The binder covers an acidic patch on an archaeal cupin type-2 domain-containing protein, made up of a strand and loops near the C-terminus and a loop near the N-terminus. The binder is a nanobody, numbered sequentially along its chain rather than by an antibody scheme. All structures and effects on binding described here are computed, not measured.

Target sequence: MDVTNVPSADREESDHPVQVGSPLITDGVENAFDGTTVSAAEVTFRPGERTKFHAHAGVQILYVTGGVGMVGNREEEREVSEGDLVVFEPGEEHWHGTSEDAGSEFSHVYFLAEPDDGELTIQEAP

Starting nanobody: QVQLVESGGGLVQAGGSLRLSCAASGSPDDFKSQGWYRQAPGKQRELVAAISRGNIRAYADSVKGRFTLSRDNAKNTVYLQMNSLKPEDTAVYYCNVYEKKSYWGQGTQVTVSS

Predicted structure:
């Protein structure tokens, strides 16, 4: 059993290639379990920051911890706010973060379960 | 301090193949990810392919199915097999290793002629 207090966790700018900008990410958890890697951390997107379109081989769940932001797939976009849960299915191309017109930051915890040897696809060009 | 040694670039006709390699100093178990980025003139550097702990492989959508990233842990080396090359793959390819910060190779030119 591992316990992490997210509000007190250190935050750093993310260099992950999925990001537009450099959103802040907490130290998080990453654990391997019988053919699956589970990870979780809080990400804070400042105005103009978001992910690119991407697809994980496993499920991703977001829990919105602060502000108002956007989530989208190839069919629709939706505004989300504190307390919302969002589920992206395996292979679903999606993005999340602030809108282009955002005036404030948006934060969520992500939970991601990826099968061993899974692939992540990132759309580098619009 | 991580040292990177790249090789394998060059000139190739469209439809051809190249294999890039990047040997890294240090322990591969300490790296959060290893992989390749590319930069064409006047463009931003973009991900090509990376492998993280747990053997999760990230690919740019534009290369998925054509490029294959593999890792030889015994040699602490990553390989990028590039098949079905297109003129738009022309760029300088940079090896990248990420631990707490990014380390970059010197770059190797790949040129794909039509």
């Amino acid at each position: 059993m591992d316990v992490t207090n997210v509000p007190s966790a250190d935050r750093e700018e993310s260099d992950h290639p999925v990001q537009v900008g450099s959103p802040l990410i907490t130290d998080g958890v990453e654990n391997a379990f019988d053919g699956t890697t589970v990870s979780a951390a809080e990400v804070t997107f400042r105005p103009g920051e978001r992910t690119k379109f991407h697809a994980h081989a496993g499920v991703q769940i977001l829990y919105v911890t602060g502000g108002v932001g956007m989530v989208g797939n190839r069919e629709e976009e939706r505004e989300v706010s504190e307390g919302d849960l969002v589920v992206f299915e395996p292979g679903e191309e999606h993005w999340h973060g602030t809108s282009e017109d955002a005036g404030s930051e948006f934060s969520h915890v992500y939970f991601l379960a990826e099968p061993d040897d899974g692939e992540l696809t990132i759309q580098e060009a619009p | 301090q991580v040292q990177l040694v790249e090789s394998g670039g060059g000139l190739v006709q469209a439809g051809g193949s190249l294999r890039l390699s990047c040997a890294a100093s240090g322990s591969p178990d300490d790296f959060k990810s290893q992989g390749w980025y590319r930069q064409a003139p006047g463009k931003q550097r973009e991900l090509v392919a990376a492998i993280s702990r747990g053997n999760i492989r990230a690919y740019a959508d534009s290369v998925k199915g054509r490029f294959t990233l593999s890792r030889d842990n015994a040699k602490n080396t990553v390989y990028l097999q590039m098949n079905s090359l297109k003129p738009e793959d022309t760029a300088v390819y940079y090896c990248n290793v990420y631990e707490k910060k990014s380390y970059w190779g010197q770059g190797t030119q790949v040129t794909v002629s039509s």

At the outset, the binder's R57, Y59 and D61 form backbone hydrogen bonds with target G118, L120 and I122, much as neighboring strands pair in a sheet. Framework residue L47 rests against target P17 and E124, and Y98 in CDR3 meets target D15.

Each variant is compared with the reference, the best design up to that point, initially the starting nanobody. Residues belong to the binder unless marked as the target's.

## Variant 1: A58L

A58L is expected to reduce affinity sharply. A58, in CDR2, lies against target L120, between residues that pair with the target backbone. With leucine, no reliable binding arrangement emerges. The likely reason is space: a methyl group fits here, whereas a larger side chain could push the backbones apart.

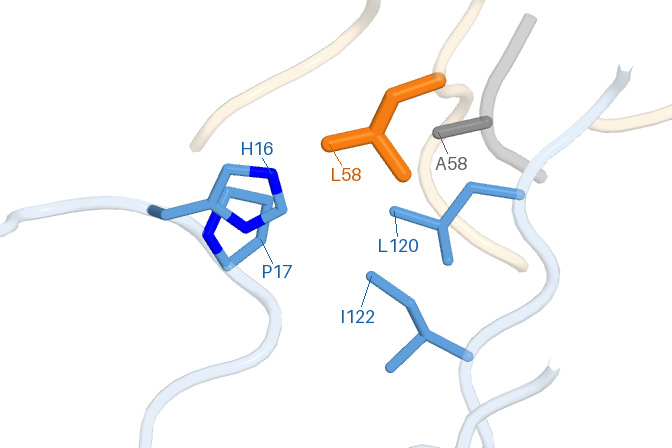
A58L near target H16, P17, L120 and I122, with the old side chain gray, the new one orange and target residues blue. Each close-up shows one of several predicted models, with close polar atoms joined by dashes; the text counts only contacts that most of the models share.

## Variant 2: G54N/Y98R

With G54N/Y98R, predicted affinity is higher. G54 in CDR2 only grazes target D116 and D117, while asparagine hydrogen-bonds to target E30. Arginine at 98 keeps the tyrosine's contact with target D15 and adds a salt bridge. L47 also gains contact with target I122.

Both new side chains suit carboxylate partners, but their contributions cannot be separated here. Both carry forward into the new reference.

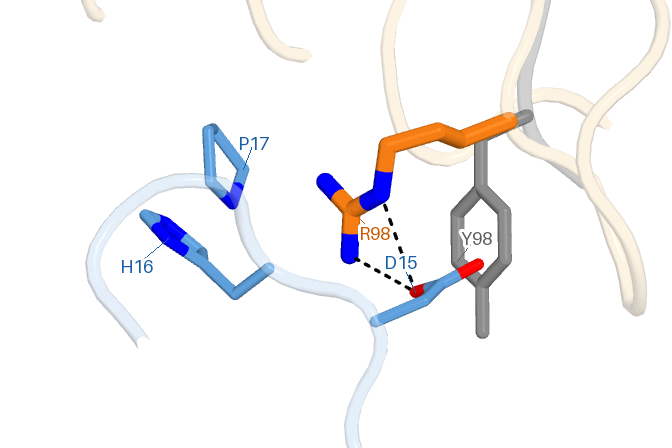
Y98R beside target D15, H16 and P17.

## Variant 3: N54G/Y59P

N54G/Y59P is predicted to destabilize the complex severely, leaving its geometry uncertain. Glycine cannot make the N54 side-chain bond to target E30. Y59, in CDR2, normally leans on target E119 and bonds through its backbone to target L120 and I122. Proline lacks an amide hydrogen and plausibly disrupts that pairing, although it is not tested alone.

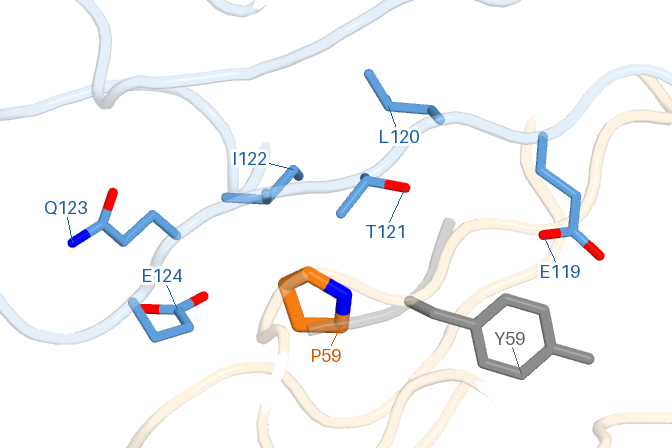
Y59P near target E119 through E124, with the variant overlaid on the earlier design's pose.

## Variant 4: I56E

I56E gives a much lower predicted affinity. I56 in CDR2 rests against target E114, and with glutamate the binder has no dependable placement. Replacing a hydrophobic contact with a negative charge probably brings repulsion from this acidic stretch.

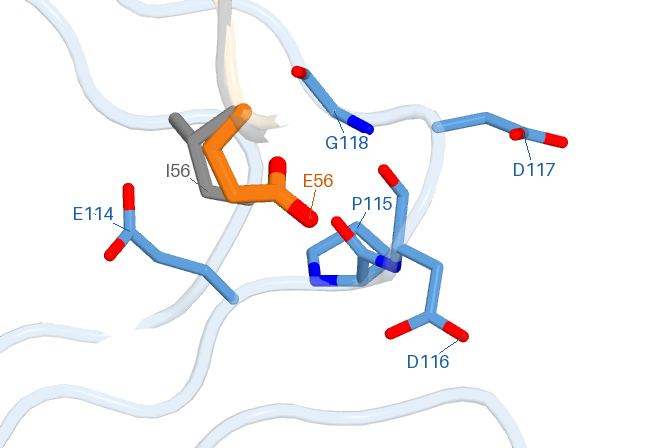
I56E near target E114 through G118, with the variant superimposed on the earlier design's pose.

## Variant 5: R98L

R98L is expected to reduce affinity greatly. Leucine forms no salt bridge and hardly reaches target D15. Elsewhere, L47 loses its backbone hydrogen bond to target E124, N54 switches from target E30 to T37, and I56 picks up target G118. This single change suggests that arginine's charge and reach help hold the wider interface in position.

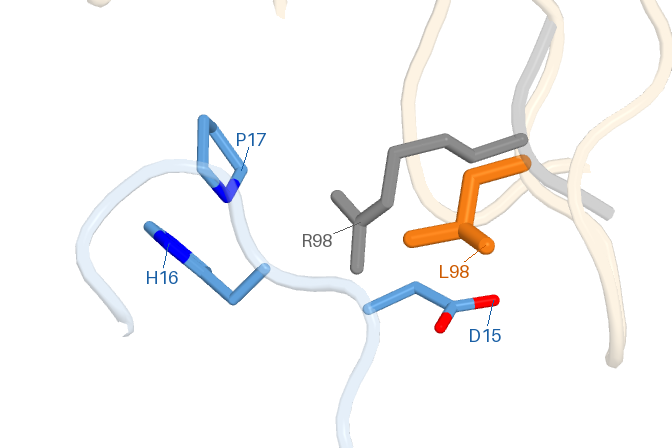
R98L with target D15, H16 and P17.

## Variant 6: Y59A/R98H

For Y59A/R98H, predicted affinity is far lower, and no trustworthy complex is modelled. Alanine removes the ring that lies along target E119. Histidine is shorter than arginine and mostly neutral, making it a poor salt-bridge partner for target D15. Either loss could be responsible.

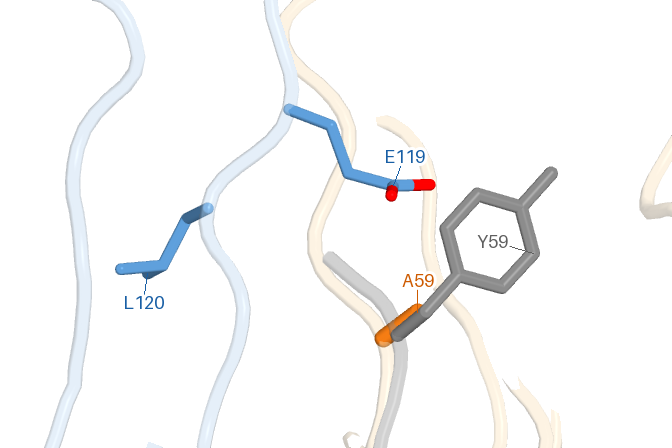
Y59A beside target E119 and L120.

## Variant 7: K32H/Y59A

K32H/Y59A is predicted to destabilize the complex strongly. K32 in CDR1 sits at the fringe of target E12 and D15, and histidine removes most of its charge. The Y59 ring is lost as well, and the binder's position becomes uncertain. Sharing Y59A with variant 6 casts suspicion on that change without isolating it.

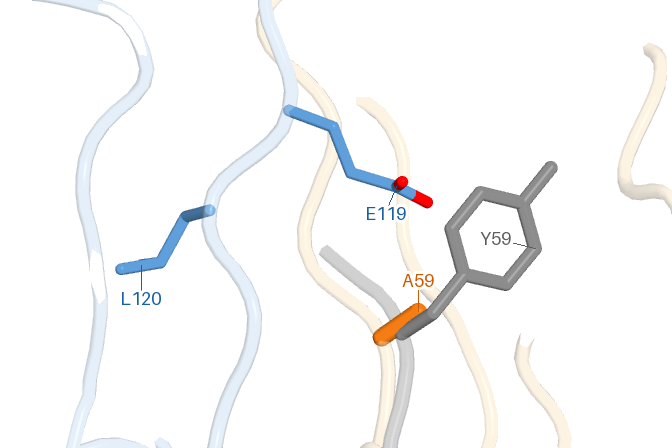
Y59A next to target E119 and L120.

## Variant 8: Y59S/R98Y

Predicted affinity with Y59S/R98Y is much lower, with no well-defined binding mode. Serine is too small to replace the ring against target E119, and tyrosine cannot form a salt bridge with target D15. Since the starting design docks with Y98, the serine probably contributes to the disruption.

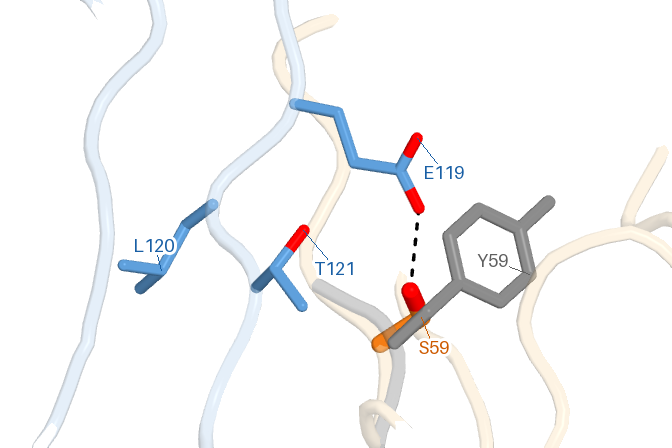
Y59S near target E119, L120 and T121.

## Variant 9: Y59R

Y59R is expected to reduce affinity substantially. Arginine keeps the backbone bonds and the contact with target E119, and even adds a salt bridge to it. R57 also gains contact with target E119, and Y37 with target P17. However, L47 loses its contacts with target I122 and E124, including the backbone hydrogen bond. The new ion pair apparently does not make up for this loosening at the framework.

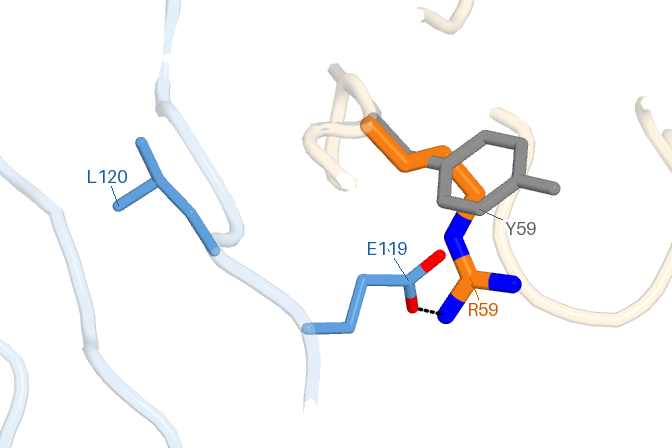
Y59R alongside target E119 and L120.

## Variant 10: R57Y/S102N

R57Y/S102N is predicted to destabilize the complex markedly, and the binder cannot be placed reliably. In the reference, R57 in CDR2 pairs with the backbone of target L120, while S102 in CDR3 just brushes target D15. Tyrosine could make the same backbone bond, so the contacts do not explain the result. Losing a positive charge near acidic residues is one possibility.

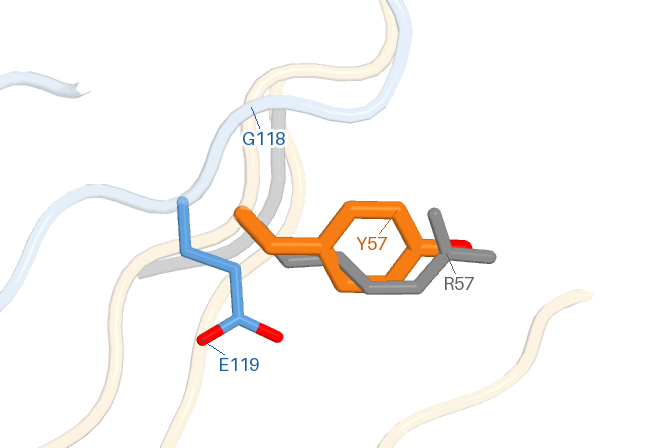
R57Y near target G118 and E119, with the variant overlaid on the earlier design's pose.

## Variant 11: K32N

With K32N, predicted affinity is lower. Lysine makes only marginal contact with target E12 and D15, and asparagine makes no lasting contact at all. Electrostatic attraction acts at a distance, so the lysine may help even without a salt bridge.

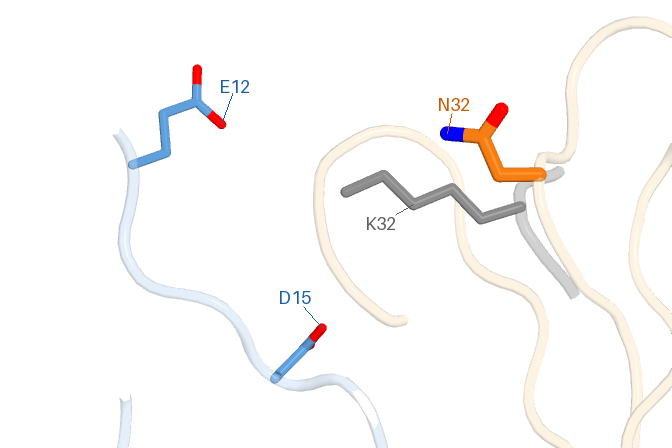
K32N with target E12 and D15.

## Variant 12: I56N/S102K

I56N/S102K is expected to reduce affinity steeply, and no convincing docked structure results. Asparagine replaces the hydrophobic side chain against target E114 with a polar one. Lysine at 102 might attract target D15, but any benefit is hidden in the combination. Variant 4 makes position 56 the likelier cause.

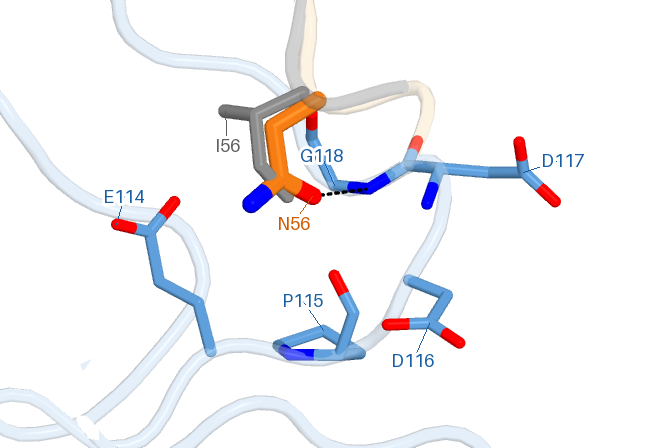
I56N near target E114 through G118.

## Variant 13: S52F

S52F is expected to enhance affinity. Serine at this CDR2 position has no persistent target contact, whereas phenylalanine settles against target H16 and P17. Aromatic rings pair well with histidine and proline, and this one probably fills unused space. Two close approaches of like charges also disappear: E46 with target E124, and D61 with target E93. This variant becomes the reference.

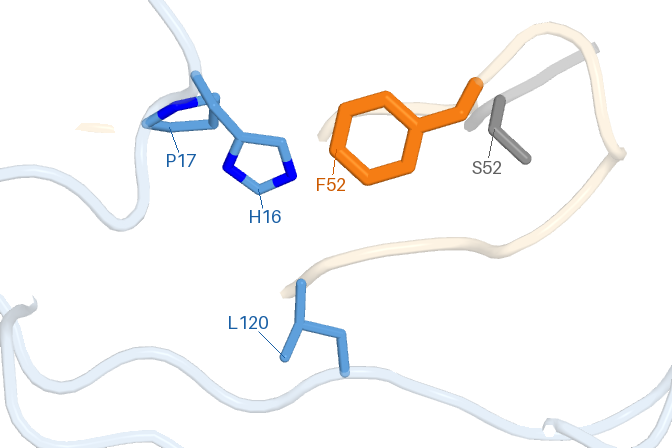
S52F beside target H16, P17 and L120.

## Variant 14: I56L

I56L is predicted to destabilize the complex. Leucine keeps the contact with target E114 and adds target G118 and E119, but N54 loses its hydrogen bond to target E30. Isoleucine's branching close to the backbone may hold the loop in a better shape. A wider set of contacts need not mean a better fit.

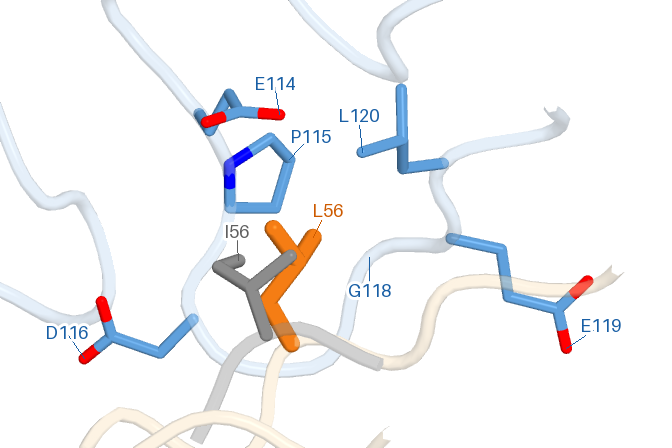
I56L among target E114, P115, D116, G118, E119 and L120.

## Variant 15: N54G/A58Y

For N54G/A58Y, predicted affinity is far lower and the binding geometry is unresolved. The side-chain bond to target E30 is removed, and a large ring replaces the methyl against target L120. The starting design accommodates G54, so crowding at 58 is the more plausible cause, as in variant 1.

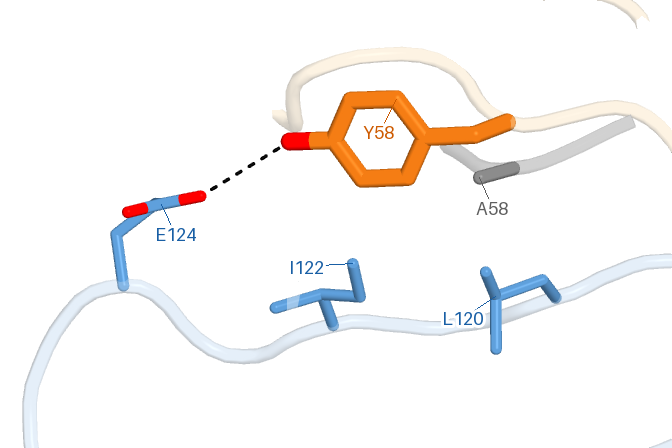
A58Y near target L120, I122 and E124.

## Variant 16: Y59K

Y59K is expected to reduce affinity. Lysine preserves the backbone pairing and forms a salt bridge with target E119, but no longer lies against it as the ring does. Framework residue K64 also loses its hydrogen bond and contact with target T121. As with arginine, a local charge gain comes with losses nearby, suggesting that tyrosine supports the surrounding interface.

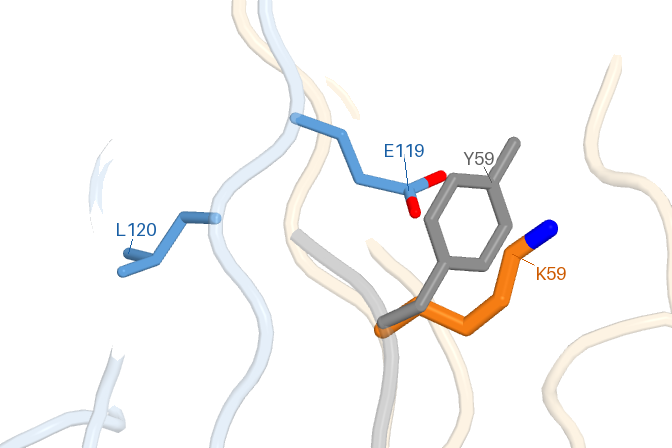
Y59K beside target E119 and L120.

## Variant 17: F52Y/R57K

F52Y/R57K gives a much lower predicted affinity. Tyrosine stays against target H16 and hydrogen-bonds to it, but loses target P17. Lysine keeps the backbone bond to target L120 and adds one to target G118, while N54 moves from target E30 to T37. The lost proline contact and the shifted asparagine may outweigh the new bonds, but neither change can be blamed individually.

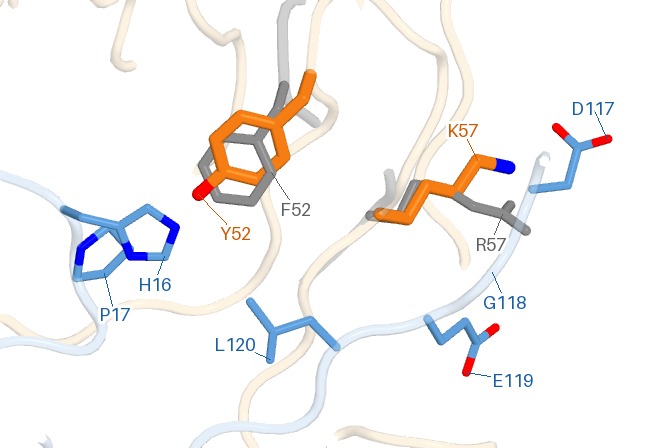
F52Y/R57K near target H16, P17 and D117 through L120.

## What the target asks of a binder

The best design is variant 13, carrying S52F/G54N/Y98R. Its predicted affinity is much higher than that of the starting nanobody, though the modelled interface is only moderately certain.

Final nanobody: QVQLVESGGGLVQAGGSLRLSCAASGSPDDFKSQGWYRQAPGKQRELVAAIFRNNIRAYADSVKGRFTLSRDNAKNTVYLQMNSLKPEDTAVYYCNVREKKSYWGQGTQVTVSS

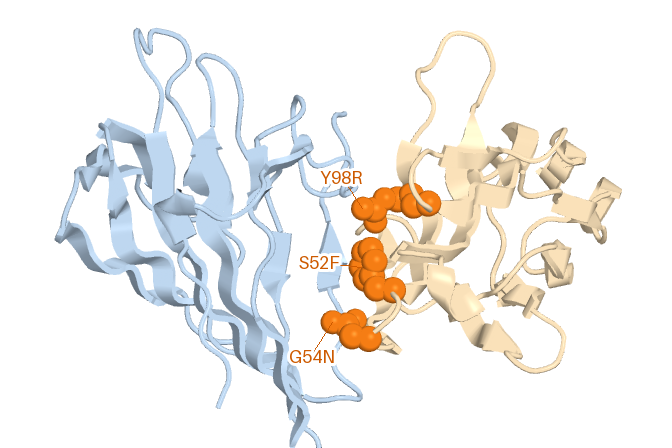
The final complex, with the target pale blue, the binder pale orange and side chains that differ from the start as orange spheres.

The predictions favor an intact backbone pairing of R57, Y59 and D61 with target L120 and I122, flanked by L47 against target P17, I122 and E124 and by K64 at target T121. Along this stretch, they favor isoleucine at 56, a small alanine at 58 and the tyrosine ring at 59.

Around that core, they favor phenylalanine at 52 against target H16 and P17, arginine at 98 for target D15, and lysine at 32 near target E12 and D15. Asparagine at 54, a hydrogen-bond donor to target E30, also belongs to the favored design, although its effect is never isolated.

The changes to avoid, on these predictions, are bulk at 58, an acidic side chain or even leucine at 56, replacement of Y59, and loss of the positive charge at 32 or 98. Acidic as this target is, a new salt bridge appears to help only when the neighboring contacts survive.